Engineer: The target is a GNAT family N-acetyltransferase from Eubacteriales: MERMNRLYLHIPRLEELDYRQKILLQPDTMAYNKGFHLQFIDYDNETGCIYFRKQDWKSWFDFWINQGPDRFYAYIVKREDHQFIGEVSFRYDKHYEAHMVGIIIEAQHRGKGYCEEALNLLVQVAFDIYGLERLQDDIPAERETAHKAFAKVGFKKKRVENGNILVELVKK

The starting design is an 83-residue minibinder: MKIEIKSREDLYEAAKELKKYGYDVEEDKKNNIIRVKDPDGTVIVRMKYEDGILDIEADKDNKEAFDVLFFIIYFFVRRRFFF

Modelled complex:
């Protein structure tokens, strides 16, 4: 796509996890993560926010970073000014028997087509660098904007279960 | 981490599902404790049911423990939690 050059992916260094810490504390950004009713000291059920404590950065970094093909994580960066605007990931999940997509766009950067472009970059990493054959996500049916973005990238509905729609993109 | 669950039977259904997907699970039915072990036999996640509450403890420095946490949360909540 012509506009895929507005963004690039940056694999964070350990010291750059202050960005992740920042965006996980933004209520408007994390609103989709509220209401899980987990009693977890770092989790705010009413906002969906998570306090990503610095003492947890190393363990998190070791789990996510440089773990292909099982896991991949990167910040989404605007090419124009090198500003971080969110994150993308995939992780193999035994329950789904598939690599499951994660994406967060900061609320202030939404509505500009960045979600679709970032997903396309993640797909290129998954298919072209790591040789994966498919990606999935399991998205609550009411999240219409997310479903539209995934559909634009080529994800297709595979199954509806428990109020969620499982979507899948298969490498051609 | 703690999750409200309906009954102790749900704990054992989670244990059954974990075993189905290849996890090494030890059950202590006297105390309503489920222990998930890594391939070396080390306990990496422990779940205890008491009075409607599931208390989950995990070894943050073990990568397999993270995968088990993702599995357990999905099993009980039926939505993907971000952490």

Where do they meet?

Analyst: The binder's second helix runs past target Phe63, Arg91 and His95, while its tail reaches target Phe36, Tyr43 and Asp137. Its first strand lies beside target Gln39. All structures and binding effects here are computed and would need experiments to confirm them.

Engineer: Taking this design as the template, consider R78G. Does it raise, lower, or preserve binding?

Analyst: It raises predicted binding and enters the template. Binder residue 78, just past the second helix, hydrogen-bonds to target Asn164 through its backbone either way. Glycine may let the tail settle more easily: binder Ile73 gains contact with target Phe36, and binder Phe81 with target Phe40.

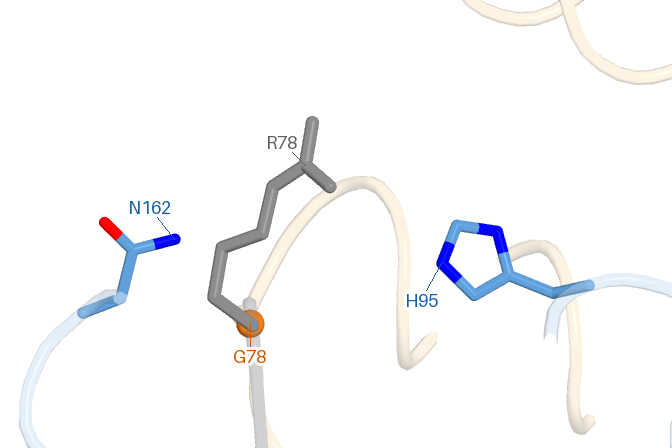
R78G near target His95 and Asn162, with the old side chain gray, the new one orange and target residues blue. Only one of the repeated predictions is pictured each time, with dashes for its possible hydrogen bonds; the text counts only contacts that most of the models share.

Engineer: Is the D67A/R80Y variant predicted to bind more strongly?

Analyst: No, it appears far weaker. Alanine removes the binder helix's salt bridge to target Arg91. In the tail, Arg80 pairs with target Asp137 and hydrogen-bonds to the Val101 backbone, whereas tyrosine only grazes the target. Either lost charge could be responsible.

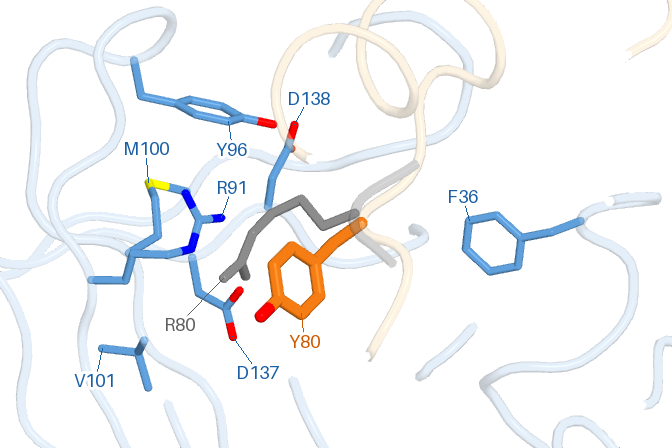
R80Y with target Arg91, Val101 and Asp137.

Engineer: Classify the effect of D67Q/I73L on affinity: enhancing, neutral, or detrimental?

Analyst: Strongly detrimental, by prediction. Binder Gln67 offers target Arg91 a hydrogen bond in place of a salt bridge. Along the same helix, Leu73 keeps target Leu38 but loses Phe36. Charge may matter at 67, though the two substitutions cannot be separated.

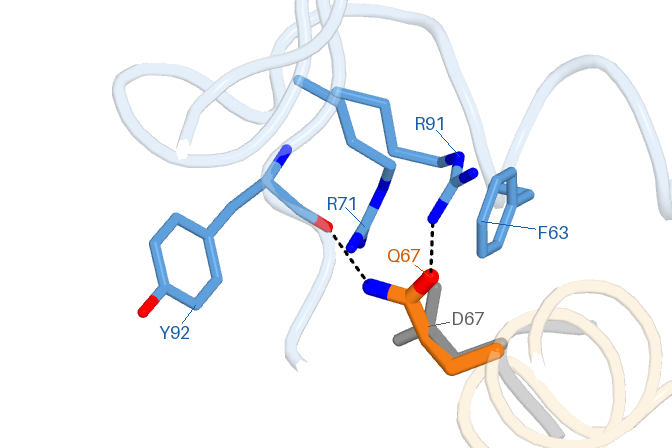
D67Q with target Phe63, Arg71 and Arg91.

Engineer: State whether V77L/F83L is favourable or unfavourable for binding.

Analyst: Unfavourable in the model. Binder Leu77 meets target Phe36 as valine does, but nearby binder Ile73 loses its packing, perhaps through crowding. At the binder's end, Leu83 keeps a backbone hydrogen bond to target Arg20 and loses one to Trp60. Either substitution could contribute.

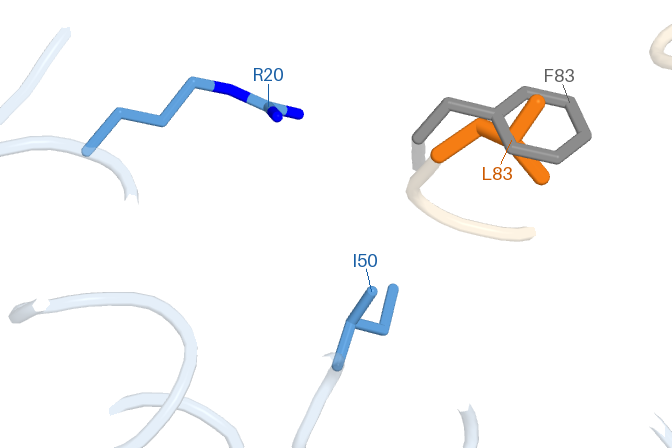
F83L with target Arg20 and Ile50.

Engineer: Does Y74S raise, lower, or preserve binding?

Analyst: It lowers predicted binding. From the second helix, binder Tyr74 rests against target His95 and Tyr96. Serine seems too short to cover that surface.

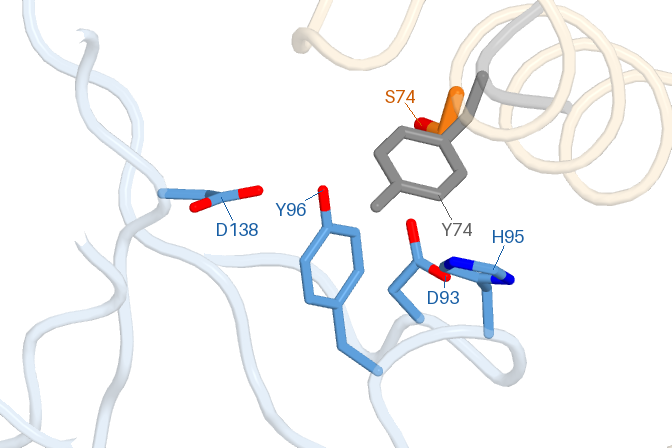
Y74S with target Asp93, His95 and Tyr96.

Engineer: Is F70Y predicted to bind more strongly?

Analyst: No, it appears comparable, so the template keeps phenylalanine. Either ring at this binder helix position lies against target Phe63 and Arg91, and the hydroxyl finds no new partner.

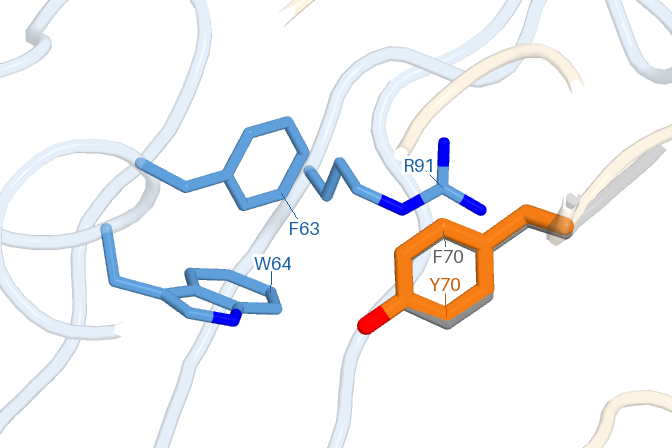
F70Y with target Phe63, Trp64 and Arg91.

Engineer: How would you classify F66W/F82P?

Analyst: Enhancing, by prediction, and both join the template. Binder Phe66 contacts only target Phe63, while the broader tryptophan also reaches Ser59 and Trp60. In the tail, Phe82 makes only glancing contact in the template, whereas proline nestles against target Asn33 and Ile50, with a backbone hydrogen bond to Arg20. The credit cannot be divided.

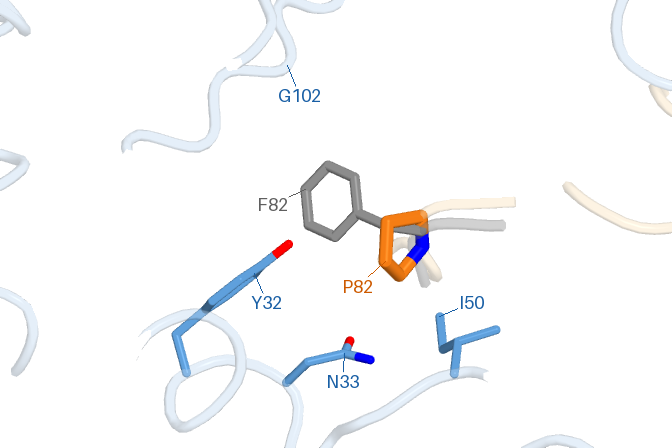
F82P with target Asn33 and Ile50.

Engineer: Is R79N favourable or unfavourable?

Analyst: It is predicted to be highly unfavourable. Arg79 in the binder's tail hydrogen-bonds to the backbone of target Tyr32, Lys34 and Gly35. The shorter asparagine keeps contact with target Phe36 and bonds to Asn164 instead, apparently a poor exchange for gripping that loop.

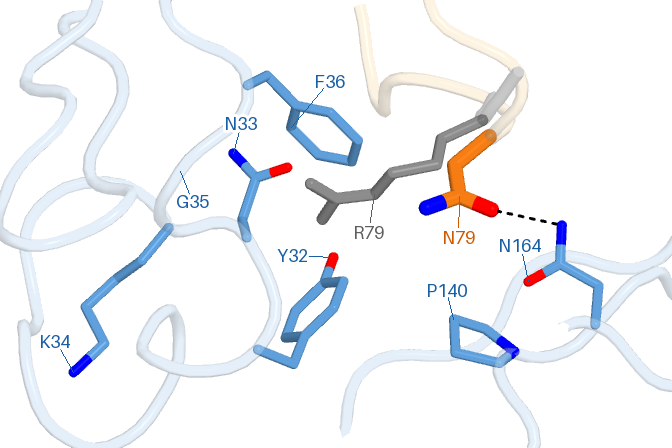
R79N with target Tyr32, Lys34, Gly35 and Asn164.

Engineer: Consider F71I. What happens to binding?

Analyst: Predicted binding is preserved, and the template stands. Binder Phe71 touches target His95 from the second helix, while isoleucine has no lasting partner. That ring contact seems dispensable.

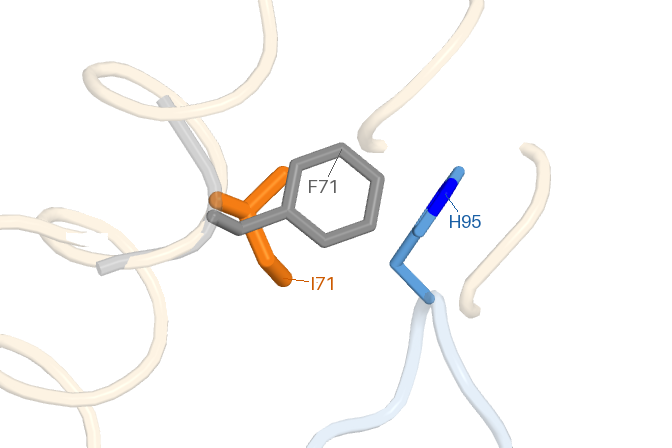
F71I with target His95.

Engineer: Is R79M expected to bind more strongly?

Analyst: No, it appears much weaker. Methionine packs against target Phe36 and Tyr43, but its side chain cannot donate hydrogen bonds to the loop backbone. Together with asparagine, this suggests binder position 79 needs both arginine's reach and its hydrogen-bond donors.

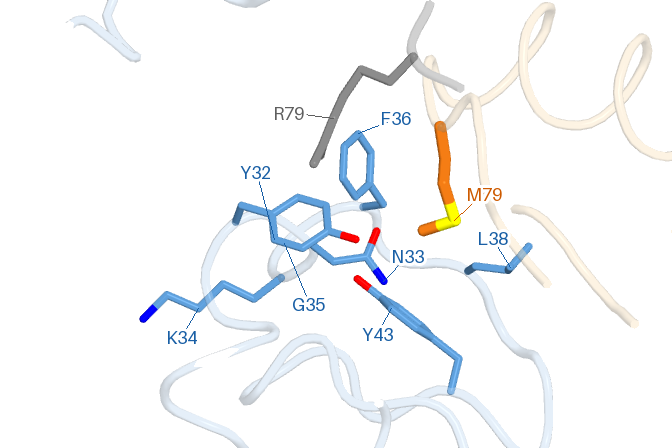
R79M with target Tyr32, Lys34, Phe36 and Tyr43.

Engineer: Is D67E enhancing, neutral, or detrimental?

Analyst: Neutral in the model, so aspartate stays. In the current template, binder Asp67 forms salt bridges with target Arg71 and Arg91 and touches Phe63. Glutamate retains all of this, suggesting that charge counts for more than exact length.

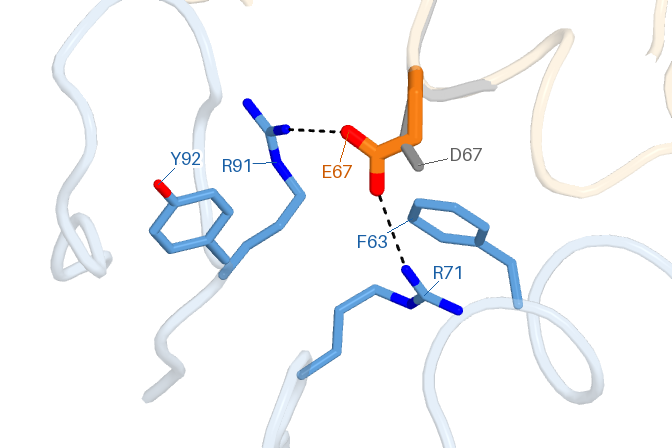
D67E with target Phe63, Arg71 and Arg91.

Engineer: State whether Y21L is favourable or unfavourable.

Analyst: Favourable, by prediction, and it goes into the template. On the binder's first helix, leucine contacts target Lys94 and His95 just as tyrosine does. The contacts leave the gain unexplained.

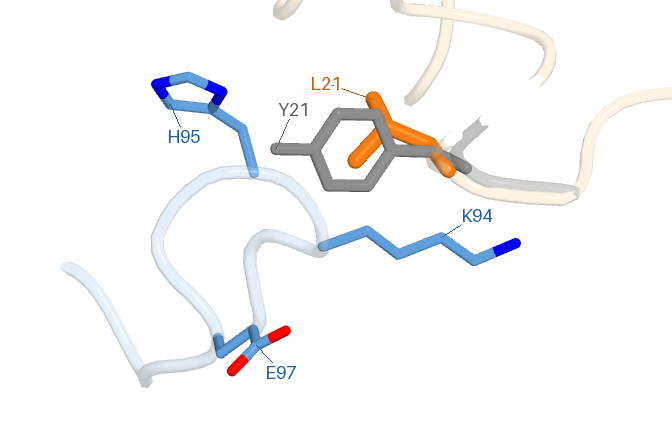
Y21L with target Lys94, His95 and Glu97.

Engineer: Does F71S/F81I raise, lower, or preserve binding?

Analyst: It sharply lowers predicted binding. Binder Ser71 loses target His95. In the tail, Phe81 sits among target Phe36, Leu38, Tyr43 and Ile50, and isoleucine reaches only the first two. Since F71I gives up His95 harmlessly, the underfilled pocket is the likelier cause, though serine may contribute.

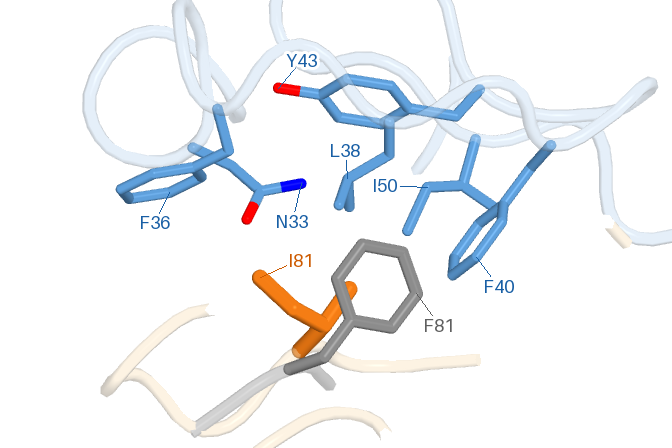
F81I with target Phe36, Leu38, Tyr43 and Ile50.

Engineer: Is K2R predicted to bind more strongly?

Analyst: No, it looks comparable and is not adopted. This binder strand residue lies against target Gln39 and shares a backbone hydrogen bond with it, which either side chain allows.

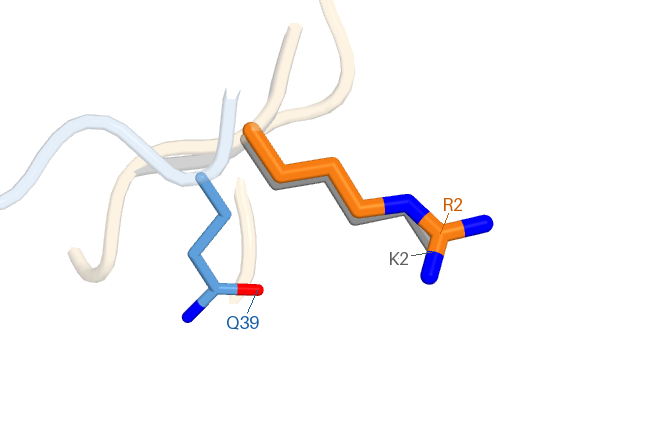
K2R with target Gln39.

Engineer: Classify the effect of F81Y.

Analyst: Predicted neutral, so phenylalanine remains. Binder Tyr81 keeps the contacts with target Phe36, Leu38, Tyr43 and Ile50, consistent with a pocket that suits an aromatic ring.

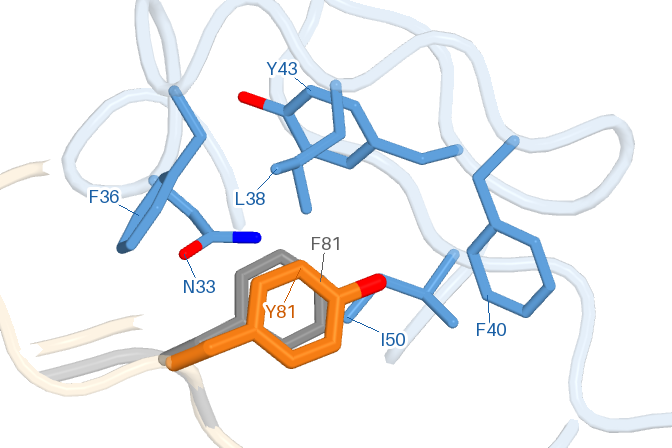
F81Y with target Phe36, Leu38, Tyr43 and Ile50.

Engineer: Is E64D favourable or unfavourable?

Analyst: Neither; it looks neutral in the model and is left out. Glu64, on the binder's second helix, only brushes target Lys94, so shortening it forfeits little.

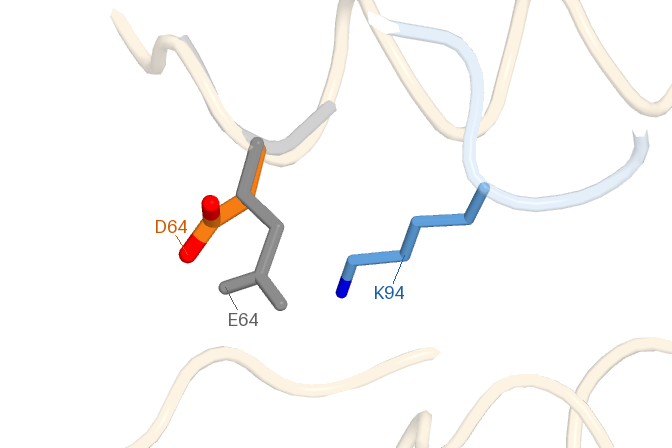
E64D with target Lys94.

Engineer: Consider Y74L. How does binding respond?

Analyst: Predicted binding holds, and the template keeps tyrosine. Unlike serine, leucine still covers target His95 and Tyr96, so binder position 74 seems to need nonpolar bulk more than a ring.

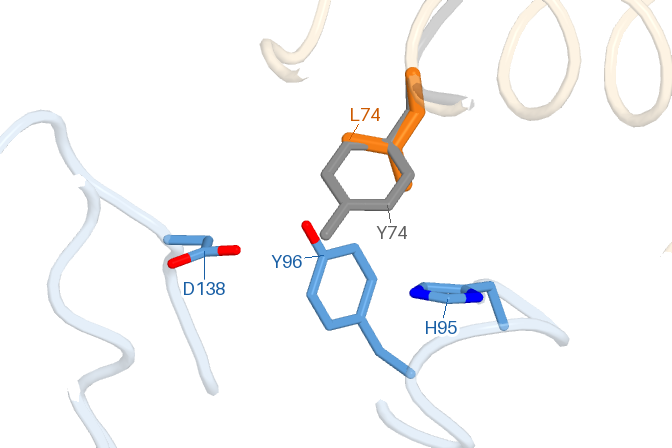
Y74L with target His95, Tyr96 and Asp138.

Engineer: Which candidate is best overall?

Analyst: The one carrying Y21L/F66W/R78G/F82P, predicted to bind far better than the start, with a confidently modelled interface: MKIEIKSREDLYEAAKELKKLGYDVEEDKKNNIIRVKDPDGTVIVRMKYEDGILDIEADKDNKEAWDVLFFIIYFFVGRRFPF

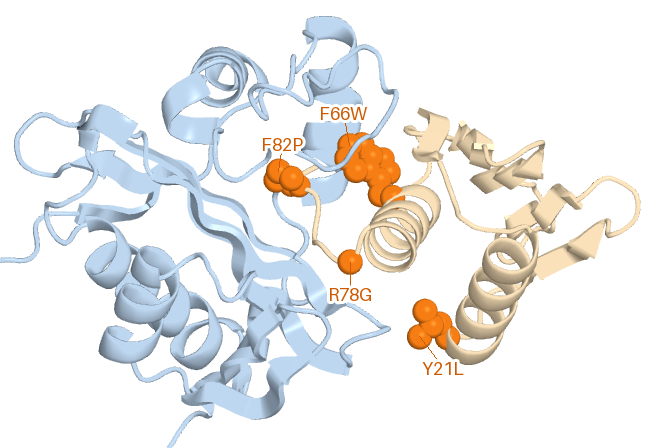
The final complex, with the target pale blue, the binder pale orange and changed side chains as orange spheres.

Engineer: What does this target want from a binder?

Analyst: The predictions favour a tail with Arg79 gripping the backbone around target Tyr32 and Lys34, and an aromatic ring at 81 filling the pocket by target Tyr43 and Ile50. On the second helix, they favour bulk at 74 against target His95 and Tyr96, and probably an acid at 67 facing target Arg71 and Arg91. Binder Arg80, paired with target Asp137, looks worth keeping, though it is never changed alone.

They also favour Gly78, Leu21, and Trp66 together with Pro82 in the binder, while positions 2, 64, 70 and 71 tolerate the single substitutions tried. They argue against replacing Arg79, shrinking 74 to serine and combining leucines at 77 and 83. With less certainty, they also argue against removing the charges at 67 and 80 or the ring at 81.